# Fitting an antibody to the strands of a CooT family protein

Exposed β-strands set a binder a mixed chemical problem. Hydrophobic side chains need cover, charged neighbours need water or a counter-charge, and the backbone offers hydrogen bonds only in fixed directions. The site considered here, on a CooT family nickel-binding protein from a Nitrososphaerales archaeon, combines all three with a short hydrophobic loop. The binder is an antibody Fv. All structures and binding effects described here are computed, and none is measured.

Target sequence: MCEFKVFSRRGEKEQEVAEDIVYAKASDKYVILRDILGLAIKIPGAVIDEVDVGSEILKLSASPIILKLNKFLKTCDRCKADRVYSDELEALWNEVKASGDEAVRELWKKYGRRKG

Starting design: VH: DVQLQESGPSLVKPSQTLSLTCSVTGDSTKLYALSWIRKFPGNRLEYMGYVTVSGNNDYNPSLKSRISITRDTSKNQYYLDLNSVTTEDTATYYCANHKFEYWGQGTLVTVSA VL: DIVLTQSPATLSVTPGNSVSLSCRASQSVNKYLHWYQQKSHESPRLLIKAASTLNSGIPSRFSGSGSGTDFTLSINSVETEDFGMYFCQQTEESLPTFGGGTKLEIK

Predicted starting complex, target first:
Amino acid sequence: MCEFKVFSRRGEKEQEVAEDIVYAKASDKYVILRDILGLAIKIPGAVIDEVDVGSEILKLSASPIILKLNKFLKTCDRCKADRVYSDELEALWNEVKASGDEAVRELWKKYGRRKG
Amino acid sequence: DVQLQESGPSLVKPSQTLSLTCSVTGDSTKLYALSWIRKFPGNRLEYMGYVTVSGNNDYNPSLKSRISITRDTSKNQYYLDLNSVTTEDTATYYCANHKFEYWGQGTLVTVSA
Amino acid sequence: DIVLTQSPATLSVTPGNSVSLSCRASQSVNKYLHWYQQKSHESPRLLIKAASTLNSGIPSRFSGSGSGTDFTLSINSVETEDFGMYFCQQTEESLPTFGGGTKLEIK
Repeated sequence: MCEFKVFSRRGEKEQEVAEDIVYAKASDKYVILRDILGLAIKIPGAVIDEVDVGSEILKLSASPIILKLNKFLKTCDRCKADRVYSDELEALWNEVKASGDEAVRELWKKYGRRKG
Repeated sequence: DVQLQESGPSLVKPSQTLSLTCSVTGDSTKLYALSWIRKFPGNRLEYMGYVTVSGNNDYNPSLKSRISITRDTSKNQYYLDLNSVTTEDTATYYCANHKFEYWGQGTLVTVSA
Repeated sequence: DIVLTQSPATLSVTPGNSVSLSCRASQSVNKYLHWYQQKSHESPRLLIKAASTLNSGIPSRFSGSGSGTDFTLSINSVETEDFGMYFCQQTEESLPTFGGGTKLEIK
């Protein structure tokens, strides 16, 4: 049975967050990792970037914007399923945009005088 | 081999914060997450929550409003803070790796006026 | 929350006899049911993983069976060192829960 080492990247840092993982599921709030005993670790705001069976490596990327985006997309799916427009859609999208705008502003504030 | 040891006060007054430390020694590469578990009088075990080496945590919903599990990787120490305790929080507190293969010896904390 | 009900609460046995301990889950936990032993003034000790897999270093007189909601820990030819508490634990859901325990005592 393949037992994966799991790494999570947040910004420039990559850390091993789990070992002996045999199950991974992405959800709208987190990635759930389970070992052979079924014990779970939740990594919030993460997506699965890479599954390498040959090296038994699983890579995640984690960011706060991913949580906001997943909530927005889930609400879109619910509207499609119910065939009813949800008034919260614009607010959810504005939260995603605000998170992106904040990231751009912070990078400009920190590095805006140094253009490559 | 990983060794885990709980430390902290054995007596806490109601409404105060119960604060415990789990010190980790030995091969820390086998520790990816640290869990806290408590055993009440009468032998009931309750899982409290975990924190990973990277700082992610999840808590028992019944405790979520008053629990904090944190760590200091430079000291190989993990911490449990339980706010606003009552006599119902009297228990033996254990730290364990997330696979429950390595446990501390347990520390009895009594909450009493 | 998944509730685990262990029975009996107390089991008295003469060394050399065999016993079976029951754990029943309130909903299916598949095979993600584990068994622990805890002696007085000691920490829990993992015995059986995933319903039936013997943990390393555990004597072969211990065995586990079951899946879904009904699980059994069996101790073949009980030894004096086996007396103490036994707990089941489920990890099917992200919040582990434990059973109330069975006390195994000398008859």

Binder residues carry HC or LC for the heavy or light chain, and unprefixed residues belong to the target. Numbering runs sequentially along each chain and follows no antibody scheme.

In the starting model, the light chain sits over the target's R34, L37, G38 and L39. The heavy chain meets the stretch from L39 to P44 and the acidic residues E16, E19 and D20. Each variant is built on, and compared with, the working design, meaning the best one so far.

## The hydrophobic stretch from L37 to I41

Variant 1 makes the swap LC Y32→F in CDR-L1, and its rank is essentially unchanged. Either ring lies against L37 and G38, which suggests that the hydroxyl adds little to this contact. The working design keeps its tyrosine.

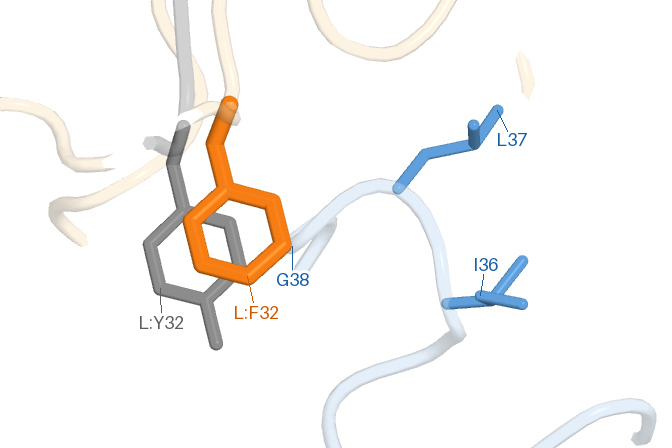
LC Y32→F is shown with the old side chain in gray, the new one in orange, and target residues I36, L37 and G38 in blue. In every panel, a dashed line is a polar contact in that particular model; the text counts only contacts that most of the models share.

With HC H98→S in CDR-H3, variant 2 ranks lower. Histidine hydrogen-bonds to the backbone of A40 and rests on I41, whereas the serine variant cannot be placed reliably. Serine is probably too short to fill the same space against the strand, and histidine stays.

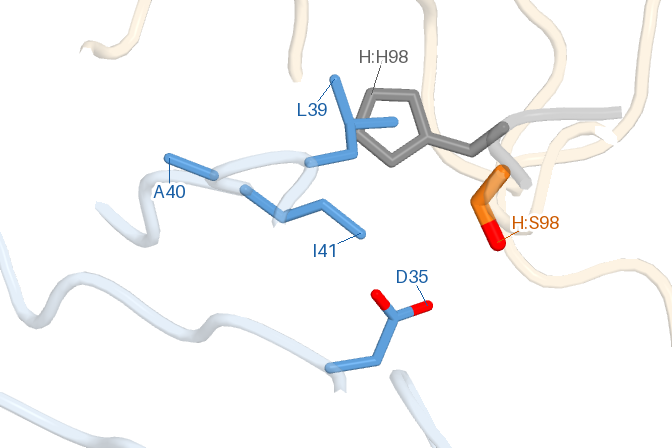
HC H98→S is shown beside target residues D35, L39, A40 and I41.

Variant 3, HC A33→V in CDR-H1, comes out ahead in the prediction. Alanine only grazes I41, while the larger, branched valine settles against it, plausibly covering more hydrophobic surface. Elsewhere, HC K30 gains a salt bridge to E19 and HC V53 meets V17, so the benefit may extend beyond the swapped residue. This becomes the working design.

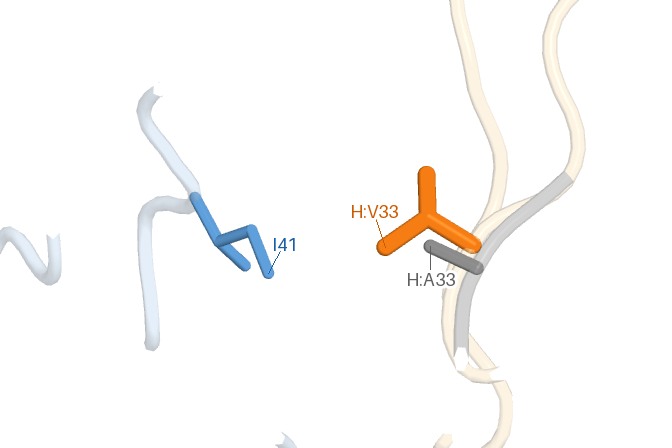
HC A33→V is shown with target residue I41.

## Along the target's exposed backbone

Variant 4 pairs LC Y32→W with LC T91→A in CDR-L3 and ranks level with the working design. Tryptophan keeps the contacts with L37 and G38 and reaches I36 as well. Alanine loses threonine's hydrogen bond to the L37 backbone, but still touches L39 and bonds to R34 through its own backbone. HC Y32 also gains a hydrogen bond to E19, and HC K99 a contact with L37. Gains and losses may cancel, or may all be small. Neither swap is kept.

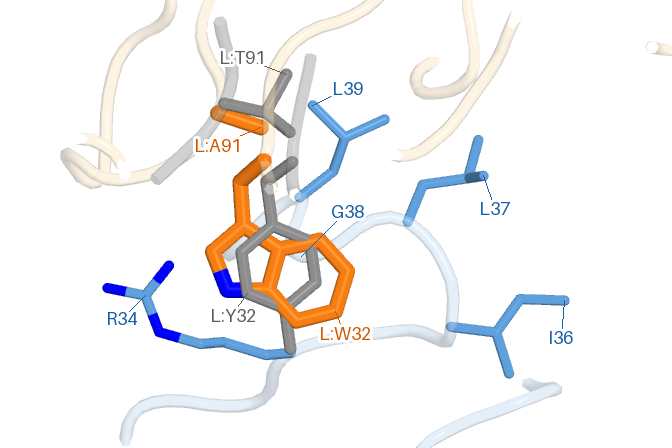
LC Y32→W and LC T91→A appear with target residues R34 and I36 through L39.

HC Y50→F in CDR-H2, variant 5, is predicted to weaken binding sharply. Tyrosine hydrogen-bonds to the backbone of K42, and with phenylalanine no dependable bound arrangement emerges. Since the two differ only by a hydroxyl, that bond is likely an important anchor on the strand. Tyrosine remains.

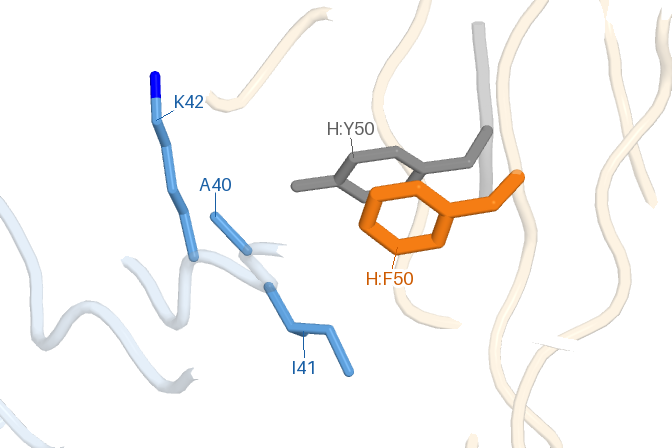
HC Y50→F is shown near target residues A40, I41 and K42.

Variant 6 carries LC T91→G and falls far behind in the prediction. Threonine contacts R34, L37 and L39, but the glycine model is too uncertain to read. Alanine is tolerated in variant 4 without the bond to L37, albeit alongside another swap, so losing that bond seems an incomplete explanation. More likely, glycine removes the remaining side-chain contact with L39 or makes the loop too flexible. The swap is dropped.

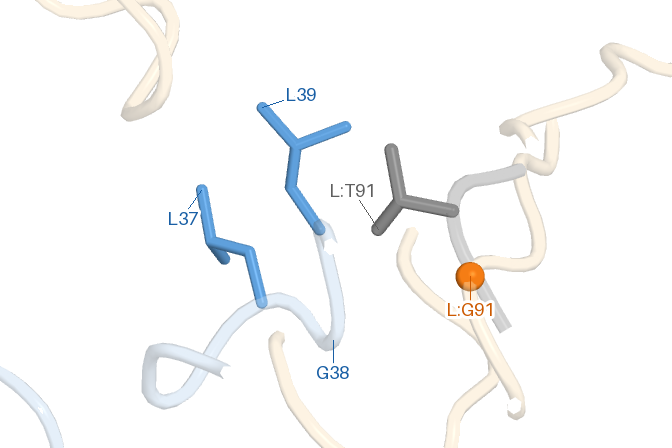
LC T91→G is shown with target residues L37, G38 and L39.

Variant 7 combines HC Y32→F in CDR-H1 with HC H98→W, and the prediction hardly moves. Phenylalanine still lies along E16 through E19 but gives up the hydrogen bond to E16. Tryptophan loses the bond to the A40 backbone while covering L39, A40 and I41, and HC K99 gains a salt bridge to D35. Taken with the serine result, this hints that bulk matters more at HC 98 than the hydrogen bond does, though the paired swap leaves that uncertain. The working design is unchanged.

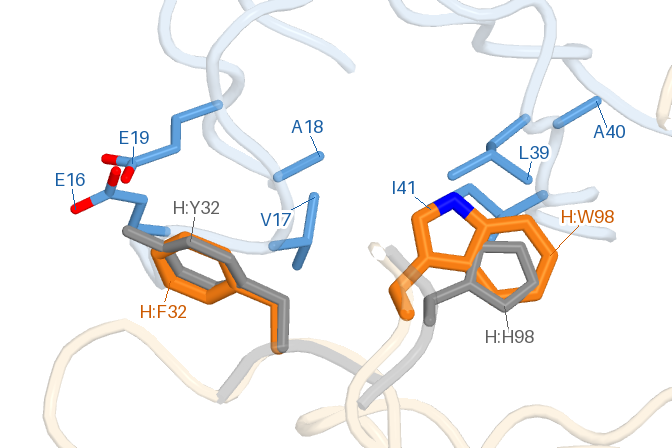
HC Y32→F and HC H98→W appear with target residues E16 through E19 and L39 through I41.

## The charged borders and the L37 loop

In variant 8, HC S54→R in CDR-H2 and LC S94→P in CDR-L3 together leave the rank about where it is. HC S54 only brushes Q15 and V17. Arginine rests on V17 but brings its positive charge close to R10, which may offset the added contact. Proline trades glancing contacts with A40 and K42 for packing against I32, and HC D58 gains packing against K42. Neither swap is carried forward.

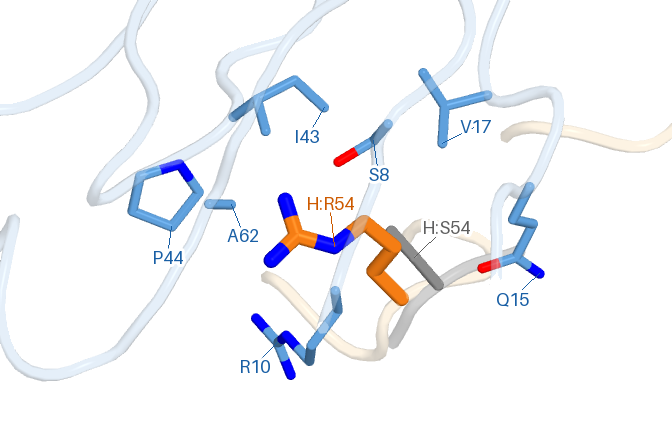
HC S54→R is shown among target residues including S8, R10, Q15 and V17.

Variant 9, HC K99→Y in CDR-H3, ranks far lower. Lysine forms a salt bridge with D20 and lies against L39, while the tyrosine variant yields no trustworthy placement. Lysine seems suited to this boundary because it offers both a hydrocarbon stem and a charged tip, and a rigid, neutral ring cannot replace the ion pair. Lysine is retained.

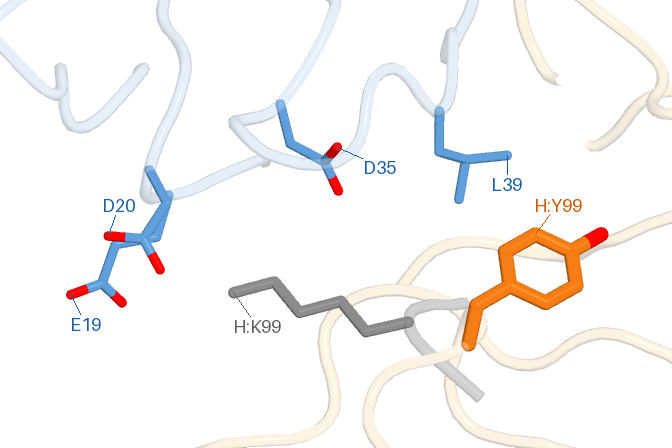
HC K99→Y is shown with target residues E19, D20, D35 and L39.

For variant 10, LC H34→W in CDR-L1, the prediction is much weaker binding. Histidine touches L37 and hydrogen-bonds to its backbone. The tryptophan model does not settle convincingly on the target, so crowding of the loop by the larger ring is only a plausible guess. The swap is set aside.

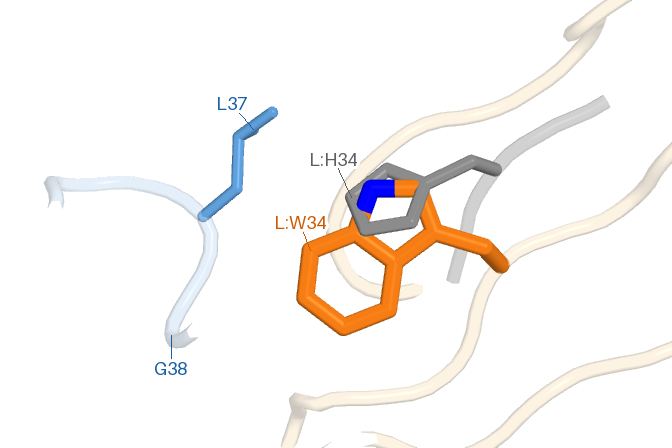
LC H34→W is shown next to target residues L37 and G38.

## The strands from S8 to E19

Variant 11 joins HC S54→Q with LC Y32→F and ranks higher. Where serine scarcely reaches Q15 and V17, glutamine lies against both and hydrogen-bonds to the side chain and backbone of S8. It offers length without placing a positive charge near R10, as arginine does. LC F32 keeps the same contacts with L37 and G38. Because that swap alone is neutral in variant 1, glutamine is the likelier source of the gain, although it is not tested by itself. Both swaps enter the working design.

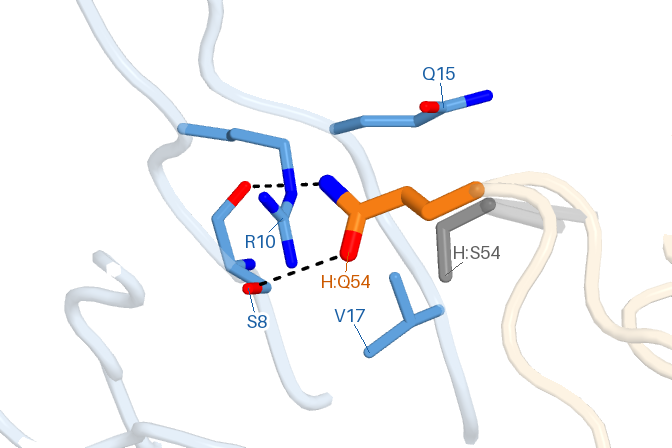
HC S54→Q is shown with target residues S8, R10, Q15 and V17.

Variant 12, HC N56→D in CDR-H2, is predicted to strengthen binding. Aspartate preserves asparagine's contact with P44 and adds a salt bridge to R10. The two side chains have nearly the same shape, so the complementary charge is the natural explanation. The working design takes up this swap.

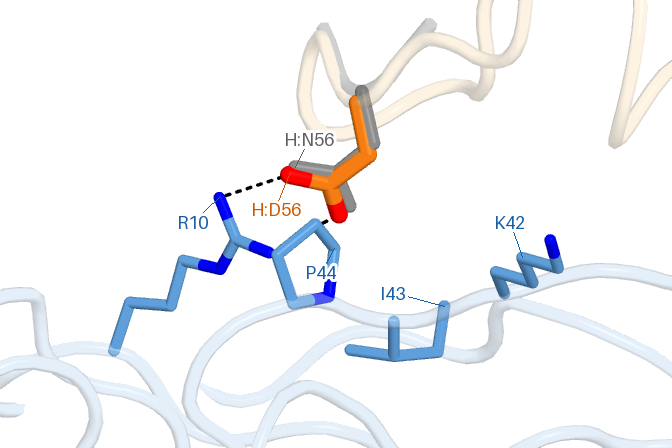
HC N56→D is shown near target residues R10, K42, I43 and P44.

With HC K30→R in CDR-H1, variant 13 comes out about even. Arginine maintains the salt bridge to E19, though without lysine's packing against that residue. Either positive side chain appears to serve, and lysine stays.

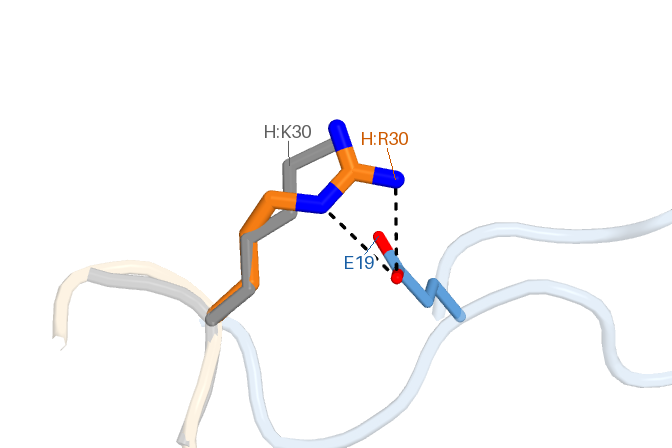
HC K30→R is shown with target residue E19.

## The light-chain loops and CDR-H2

Variant 14 introduces LC E92→N in CDR-L3, with no clear change in rank. Glutamate hydrogen-bonds to R34 through its own backbone, whereas asparagine makes only slight contact there. A hydrogen bond from LC S94 to K42 also disappears. These bonds may contribute little, since their loss is not reflected in the outcome. The swap is not adopted.

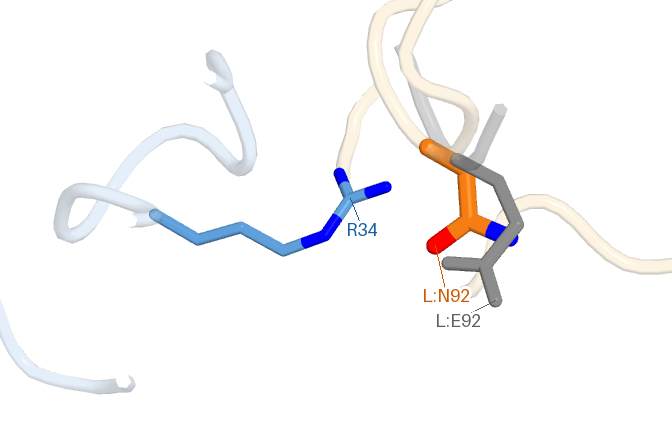
LC E92→N is shown beside target residue R34.

Variant 15 combines HC Y50→I with LC F32→V and comes out behind in the prediction. Isoleucine loses the bond to the K42 backbone and finds no consistent contact in its place. Valine touches G38 but no longer L37. Although LC H34 picks up L39 and LC A50 picks up L37, HC F100 leaves L39, and the hydrogen bonds from LC T91 to L37 and from LC S94 to K42 are lost. The result fits a need for the HC Y50 hydroxyl, but the missing light-chain ring may also contribute. Both swaps are discarded.

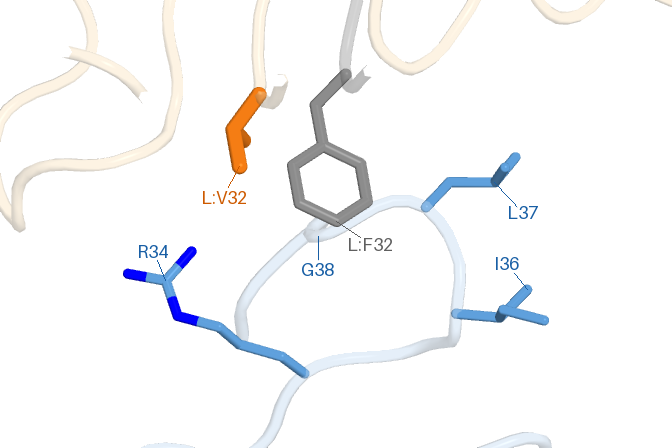
LC F32→V is shown with target residues R34, I36, L37 and G38.

HC Q54→Y, variant 16, ranks much lower. Like glutamine, tyrosine bonds to the S8 backbone and lies against R10, Q15 and V17, but the hydrogen bond to the S8 side chain gives way to simple packing. So modest a change does not fully explain so large a drop, though a rigid ring may fit less comfortably than a flexible amide. Glutamine is kept.

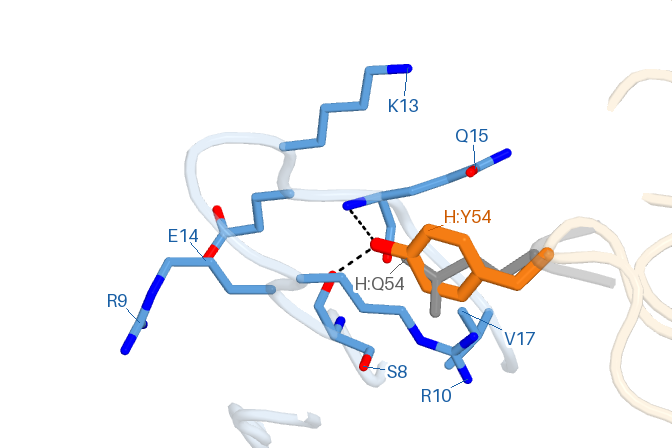
HC Q54→Y is shown among target residues including S8, R10, Q15 and V17.

## The interface as a whole

The best design overall is variant 12, which carries HC A33→V, HC S54→Q, HC N56→D and LC Y32→F. It ranks far higher than the starting design, and its interface is predicted with moderate confidence.

Final design: VH: DVQLQESGPSLVKPSQTLSLTCSVTGDSTKLYVLSWIRKFPGNRLEYMGYVTVQGDNDYNPSLKSRISITRDTSKNQYYLDLNSVTTEDTATYYCANHKFEYWGQGTLVTVSA VL: DIVLTQSPATLSVTPGNSVSLSCRASQSVNKFLHWYQQKSHESPRLLIKAASTLNSGIPSRFSGSGSGTDFTLSINSVETEDFGMYFCQQTEESLPTFGGGTKLEIK

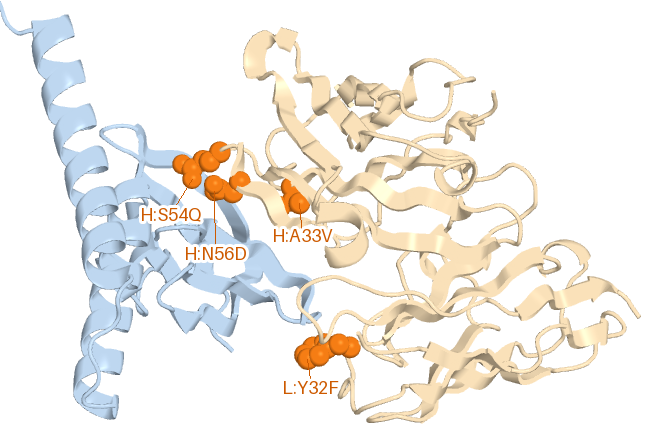
The final complex is shown with the target in pale blue, the binder in pale orange, and the side chains that differ from the start as orange spheres.

The predictions favor a binder that covers the target's hydrophobic stretch with well-sized side chains. That means valine at HC 33 against I41, a ring-sized residue at HC 98 over L39 and I41, and a small side chain such as threonine at LC 91 against L39. At LC 32, over L37 and G38, tyrosine, phenylalanine and tryptophan all appear acceptable.

Around that core, the predictions favor specific polar partners: tyrosine at HC 50 for the K42 backbone, glutamine at HC 54 for S8, aspartate at HC 56 for R10, and lysine at HC 99 for D20 and D35. Either lysine or arginine at HC 30 can meet E19.

They disfavor removing the HC Y50 hydroxyl, shrinking HC 98 to serine or LC 91 to glycine, and placing tyrosine at HC 54 or HC 99 or tryptophan at LC 34. On this target, the modelled gains come with a little more reach or a matching charge, added while the existing anchors stay in place.